# A minibinder for Blautia glutamate racemase

The target is glutamate racemase from Blautia.

Target sequence: MKVGVIAGSPVDTQMGVEVLNVRGIETYAYPAAKAAREQTEFQMQSSEVRTNRIQRLIQSAQSDGMNAMMIYCNSLSSTVDMEMLSRKLGIKIVTPLMAYACYAKQYQVLSVLAGNNQGLAGIERAILQSNLSCTVVGASLLPMVVEIEAQTLPEQIVEKFHLMSLFEFFESAGAEAFILGCTHFPYIRRVLDEKVRIPILDPADKMYELLVND

Starting binder sequence: SREEEVEAAIEAVREVGREHGISEALVERVVRAARSNFERGNFMLAMFQADIFIRPVERGQVLPSQ

The predicted pose of the binder on its target:
């Protein structure tokens, strides 16, 4: 099996490649944009133009011999109909939204930390579309994304944004698990693992399972 | 410090690799990648390299070396 990874930037795409490579999957990078200017232009394009660009990228990966795709980007998954492209092009595509749909079937109350409100809304939509009875308790925290990009120490981020109080809030609302709703949030995962007692869910783990299972 | 965090993550990679019988060659490749990213100023990717090894190994999703 050869898997192509799509994300918004070369760095984010390589992160997705490493997620699969360590698990023994032959994986290649297919970034949607090669530079910051290109990424900004892509994000401003119409839904139709974005979908056509992603389709061409997947077709290029198919020509290179890729048998499946992993979308390592919540934003792309929310704004491009990857299920339609999978059917149209005859290639398996796994997305973070599919992971959230799976979690929605395992849990009654899910907590989510997202990078922005648009990301949170997309994750909630995917959960509710899979299980309308599921309750989502969510927060978005763009200033935390900024601190991660500035490479502030993980413990300092957890303290600055009072994340332990946020987790206590989620648990008091009945949350059974906590979703990392941004590809940057694994940066603080080790500190969270020491302090958080409910399961922490990274969609990358589920996407791997979906890739290797039918 | 960031250096202390990276060294702690590297130590965790080595401990997990040893405990699960992962080859020294794979462990060393992960350690080199983490150090290389840190030396290039990318502390986030250095820490990410450790997480993407440790978590899958503990889940039994990393093939034993050989």
């Amino acid at each position: 099996m050869k898997v192509g990874v799509i994300a918004g930037s070369p760095v984010d795409t390589q992160m997705g490649v490493e997620v699969l490579n360590v698990r023994g999957i032959e994986t290649y990078a297919y970034p949607a944009a090669k530079a910051a200017r290109e990424q900004t232009e892509f994000q401003m394009q119409s839904s139709e133009v974005r979908t056509n660009r992603i389709q061409r990228l997947i077709q290029s990966a198919q020509s290179d011999g890729m048998n499946a795709m992993m979308i390592y980007c919540n934003s792309l998954s929310s704004t491009v109909d990857m299920e339609m492209l999978s059917r149209k092009l005859g290639i398996k595509i796994v997305t973070p939204l599919m992971a959230y749909a799976c979690y929605a079937k395992q849990y009654q109350v899910l907590s989510v930390l997202a990078g922005n409100n648009q990301g949170l809304a997309g994750i909630e939509r995917a959960i509710l579309q899979s299980n309308l009875s599921c309750t989502v308790v969510g927060a978005s925290l763009l200033p935390m994304v900024v601190e991660i990009e500035a490479q502030t120490l993980p413990e300092q981020i957890v303290e600055k944004f009072h994340l332990m109080s946020l987790f206590e809030f989620f648990e008091s609302a009945g949350a059974e698990a906590f979703i990392l709703g941004c590809t940057h949030f694994p940066y603080i995962r080790r500190v969270l693992d020491e302090k958080v007692r409910i399961p922490i869910l990274d969609p990358a783990d589920k996407m791997y399972e979906l890739l290797v299972n039918d | 410090s960031r250096e202390e965090e990276v060294e702690a993550a590297i130590e965790a990679v080595r401990e997990v690799g040893r405990e699960h019988g992962i080859s020294e060659a794979l462990v060393e490749r992960v350690v080199r990648a983490a150090r290389s990213n840190f030396e290039r100023g990318n502390f986030m990717l250095a820490m990410f390299q450790a997480d993407i090894f440790i978590r899958p190994v503990e889940r039994g999703q990393v093939l034993p070396s050989q």

Every structure and outcome described here is a computational prediction, not a measurement.

## Binder helix 3 and the loop before it

The first mutant is F48T/I52Y, and its predicted effect is negative. The starting design is our template, the best design so far. In it, binder Phe48 lies against target Met15, Val19 and Pro186, while binder Ile52 rests on target Glu18. The mutant cannot be placed reliably on the target. Threonine offers less hydrophobic surface than phenylalanine, and tyrosine needs more room than isoleucine, so either edit could be responsible.

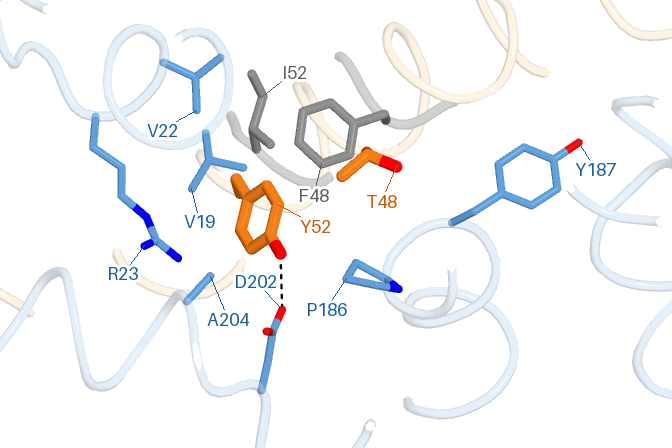
F48T/I52Y with target Val19, Val22, Arg23 and Pro186, showing old side chains in gray, new ones in orange and target residues in blue. These views use one predicted model apiece and draw its polar contacts as dashes; the discussion ignores those that don't recur across predictions.

For N42H, the predicted effect is neutral, and the template stays. Binder Asn42 sits in the loop before helix 3 and only grazes target Gln151. Histidine does the same, which suggests that this side chain contributes little.

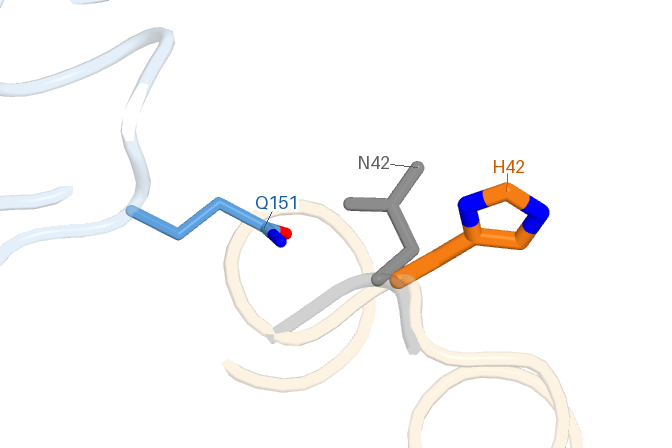
N42H beside target Gln151.

I52F on its own has a negative predicted effect. Where binder Ile52 had a contact with target Glu18, phenylalanine leaves the complex without a dependable binding mode. Binder Phe48 is intact this time, so the edit at 52 is enough to do harm. An aromatic ring is probably too bulky here: keeping a side chain hydrophobic does not guarantee that it fits.

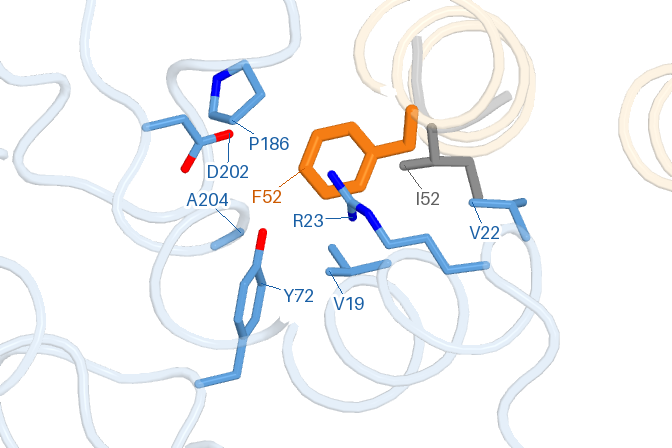
I52F among target Val19, Val22, Arg23, Tyr72 and Pro186.

With Q49M, the predicted effect is positive. Binder Gln49, on helix 3, hardly reaches target Glu18, whereas methionine packs against it. Glutamate has a nonpolar stretch beneath its charged tip, which a flexible hydrophobic side chain can cover. Binder Ile52 also gains contact with target Val22, and binder Arg55 with target Arg189, suggesting that the helix settles more closely. This mutant becomes the template.

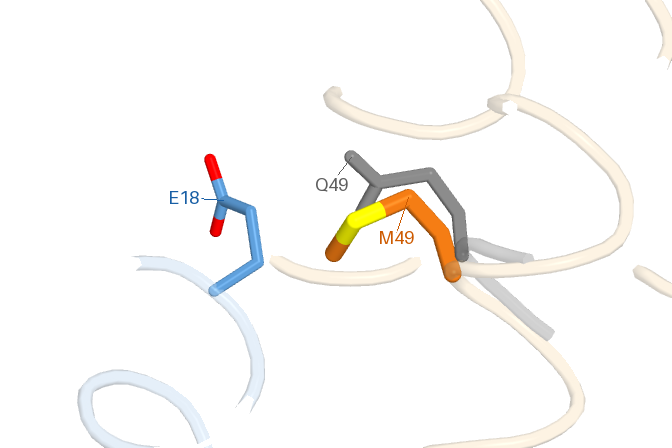
Q49M beside target Glu18.

## Binder helices 1 to 3, from target Gln14 to Gln151

V30G gives a strongly negative predicted effect. Binder Val30, in helix 2, makes only a glancing contact with target Val22, and glycine makes no lasting contact. So small a loss does not explain the result. Glycine favors helices poorly and can leave a cavity, so the damage may lie in the binder's own fold.

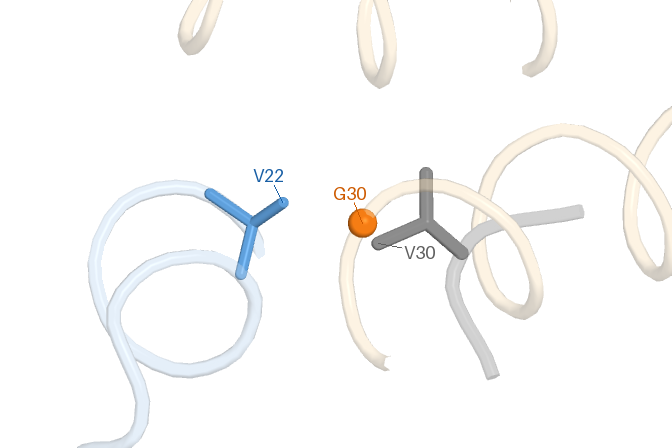
V30G near target Val22.

The predicted effect of M44E/F48Q is strongly negative. In the template, binder Met44 lies against target Met15, Ile148 and Tyr187, and its backbone hydrogen-bonds to target Gln151. Next to it, binder Phe48 covers target Met15, Val19 and Pro186. The mutant has no reliable placement. Burying a charge and an amide on this largely nonpolar surface would strip them of water with little in return, though we cannot divide the cost between the edits.

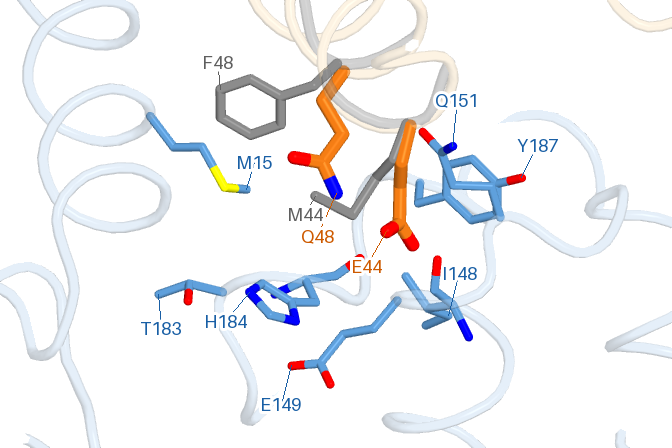
M44E/F48Q laid onto the template's pose, with target Met15, Ile148, Gln151 and Tyr187.

R2Q/I52E has a positive predicted effect and becomes the template. In helix 1, binder Gln2 keeps the hydrogen bond that arginine made to the backbone of target Gln151, but gives up the packing on Gln151 and Leu153. Binder Ile52 lay against target Glu18, Val19 and Val22. Glutamate retains only the Val19 contact and brings its charge close to target Asp202 and Asp205.

Elsewhere, binder Asp51 gains a salt bridge to target Arg190, binder Leu45 leaves target Met15, and binder Arg59 approaches the like charge of target Arg23. The new salt bridge may help, but these mixed changes do not clearly explain the gain, and neither edit can be credited alone.

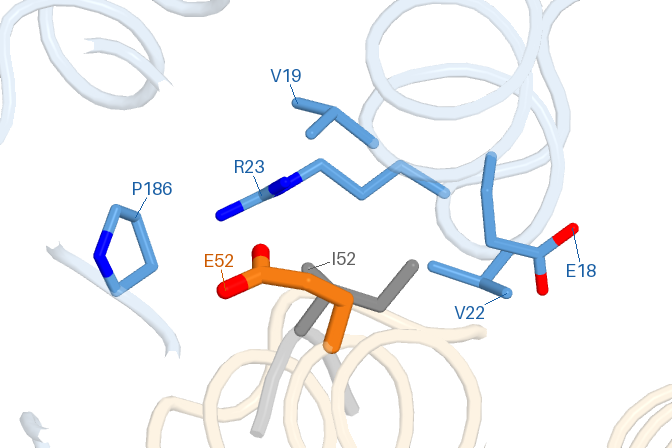
I52E with target Glu18, Val19, Val22, Arg23 and Pro186.

For N37Y/M49T, the predicted effect is positive. Binder Asn37, in helix 2, has no persistent contact with the target. Tyrosine reaches target Gln14 and Glu18, packing against and hydrogen-bonding to both. A ring tipped with a hydroxyl suits such residues, which have nonpolar stems and polar ends. Binder Thr49 preserves methionine's contact with Glu18.

Binder Leu26, Val30 and Leu45 now rest on target Gly24, Val22 and Gln14, respectively, although binder Arg59 loses its salt bridge to target Asp205 and binder Gln61 its hydrogen bond to target Arg23. The tyrosine is a plausible source of the gain, but it is not tested alone. Both edits carry forward.

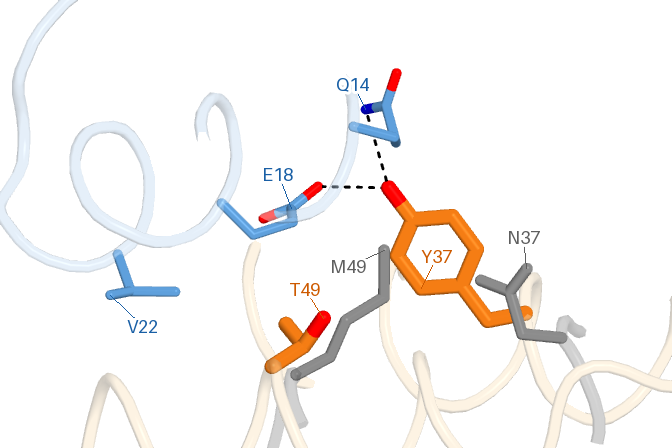
N37Y/M49T with target Gln14, Glu18 and Val22.

## The target surface from Met15 to Gly24

L26H is neutral in its predicted effect, so the template keeps leucine. Binder Leu26, in helix 2, lies against target Gly24. Histidine instead hydrogen-bonds to the backbone of target Val22. The exchange appears to be even, perhaps because a hydrogen bond to the target merely replaces one to water.

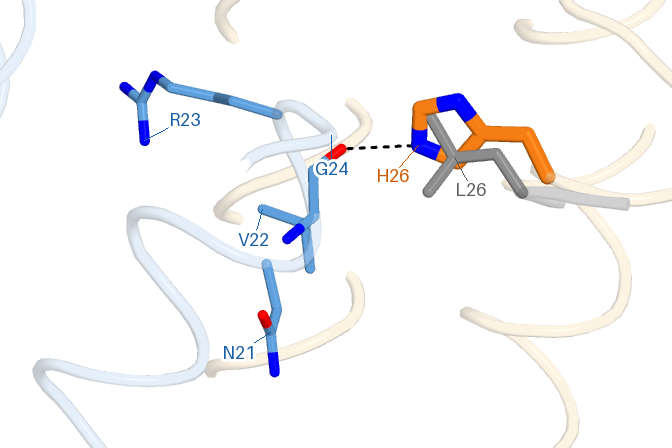
L26H with target Asn21, Val22, Arg23 and Gly24.

F48N produces a strongly negative predicted effect. Binder Phe48 spans target Met15, Val19 and Pro186, but asparagine only brushes Met15, Pro186 and Tyr187. The disturbance spreads along helix 3: binder Met44 trades packing on target Gln151 for Ile148, Thr49 leaves target Glu18, and Pro56 leaves target Arg23. This single edit isolates position 48. Together with the threonine and glutamine mutants, it suggests that the patch needs a large hydrophobic side chain.

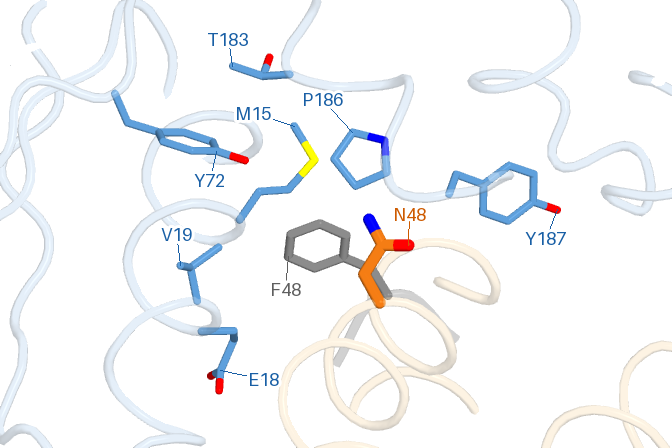
F48N with target Met15, Val19, Pro186 and Tyr187.

With E52R/L63G, the predicted effect is strongly negative. In the current template, binder Glu52 touches target Val19 and forms a salt bridge with target Arg23, despite lying near target Asp202 and Asp205. Arginine pairs with those aspartates, hydrogen-bonds to target Tyr72 and packs against Val19 and Pro186. In the binder's tail, Gly63 loses leucine's faint contacts with target Arg23 and Tyr208.

New salt bridges also form elsewhere, yet binder Met44 slips off target Met15 and binder Thr49 off target Glu18. A large residue at 52 may displace the helix, which would fit the phenylalanine and tyrosine results. The glycine could also be at fault. Either way, additional salt bridges do not ensure a better prediction.

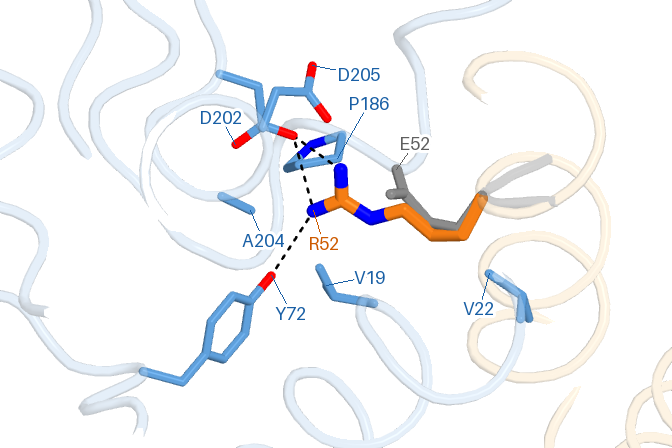
E52R with target Val19, Tyr72, Pro186, Asp202 and Asp205.

The predicted effect of P56A is positive, and the edit enters the template. Proline and alanine at this position in binder helix 3 both lie against target Arg23. What changes is the neighborhood: binder Gln61 regains its hydrogen bond to Arg23 and packs against it, while binder Glu52 shifts from target Val19 to Val22. Proline lacks the backbone NH used in helical hydrogen bonding, so alanine may let the end of the helix and the following loop sit better.

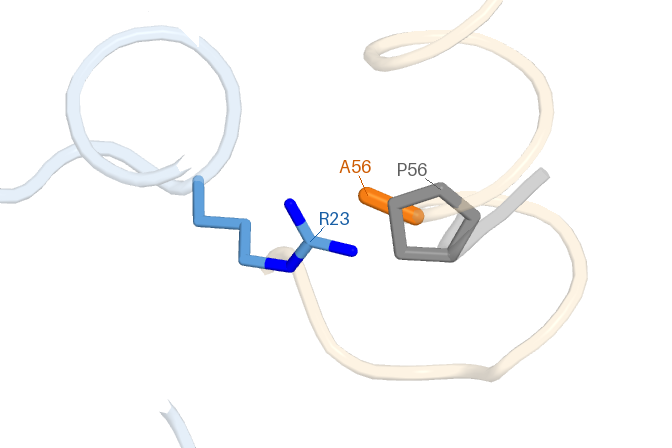
P56A beside target Arg23.

## Around target Asn21 and Arg190

A12R/L26H has a neutral predicted effect and is not kept. Binder Ala12, in helix 1, has no stable contact with the target, and arginine puts a positive charge near target Arg190. Binder His26 again swaps leucine's contact with target Gly24 for a hydrogen bond to the Val22 backbone. Binder Arg29, Val30 and Val62 lose their packing on target Asn21, Val22 and Arg23, respectively, at no evident net cost.

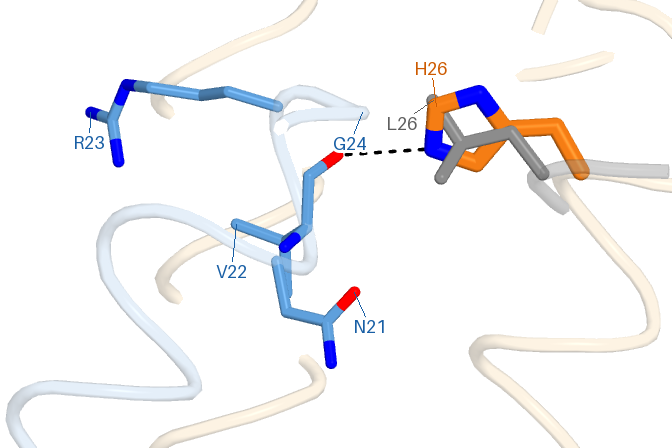
L26H from the A12R/L26H mutant, with target Asn21, Val22, Arg23 and Gly24.

For R29K/N42K, the predicted effect is neutral, leaving the template unchanged. Binder Arg29, in helix 2, forms a salt bridge with target Glu18 and rests on target Asn21. Lysine loses the bridge and barely meets Asn21. Binder Lys42, like the asparagine it replaces, only skims target Gln151. Keeping a charge does not necessarily keep a salt bridge, and this one appears dispensable.

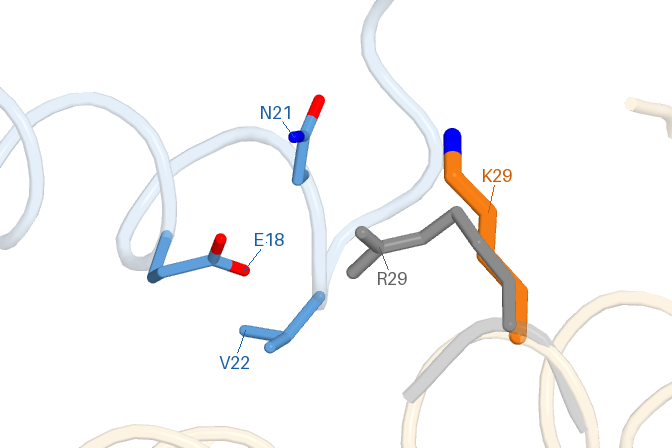
R29K with target Glu18, Asn21 and Val22.

The predicted effect of D51N is neutral, so aspartate stays. Binder Asp51, in helix 3, packs against target Arg190 and forms a salt bridge with it. Asparagine has a similar shape but no charge and makes only slight contact, while binder Arg29 loses its packing on target Asn21. The ion pair seems to add little, perhaps because water competes for both partners.

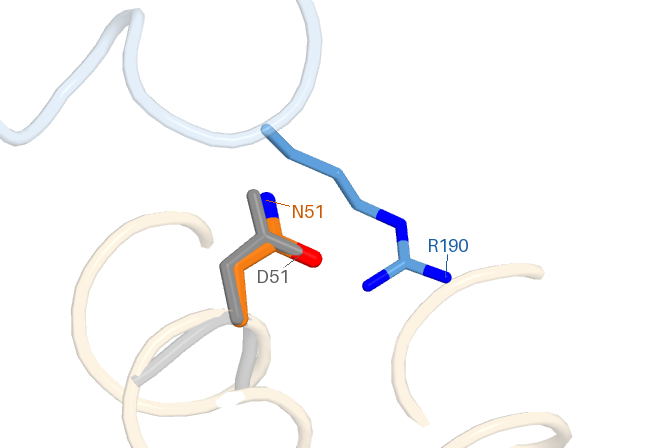
D51N beside target Arg190.

## The whole interface

The best design is the template obtained with P56A, which differs from the start by R2Q/N37Y/Q49T/I52E/P56A. Its predicted effect relative to the start is strongly positive, and its interface is modelled with confidence.

Final binder sequence: SQEEEVEAAIEAVREVGREHGISEALVERVVRAARSYFERGNFMLAMFTADEFIRAVERGQVLPSQ

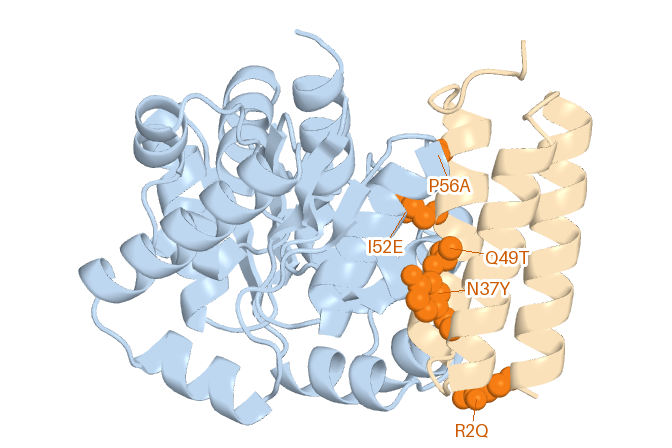
The final complex, with the target in pale blue, the binder in pale orange and side chains that differ from the start as orange spheres.

The predictions favor a hydrophobic face on binder helix 3. Phe48, against target Met15, Val19 and Pro186, has the clearest support. Binder Phe43 and Met44 extend this face to target Tyr187, and their backbones, with that of Gly41, hydrogen-bond to target Gln151, although none of these positions is tested alone.

Around this face, the predictions favor a side chain at binder position 49 that packs on target Glu18, such as methionine or threonine, and alanine over proline at 56. Tyrosine at 37, reaching target Gln14 and Glu18, and glutamate at 52, paired with target Arg23, each come from a favorable double mutant. Binder positions 26, 29, 42 and 51 tolerate the substitutions tried.

The predictions argue against smaller polar residues at binder position 48, glycine at 30, and aromatic rings or possibly arginine at 52. They also discourage trading packing along helix 3 for extra salt bridges.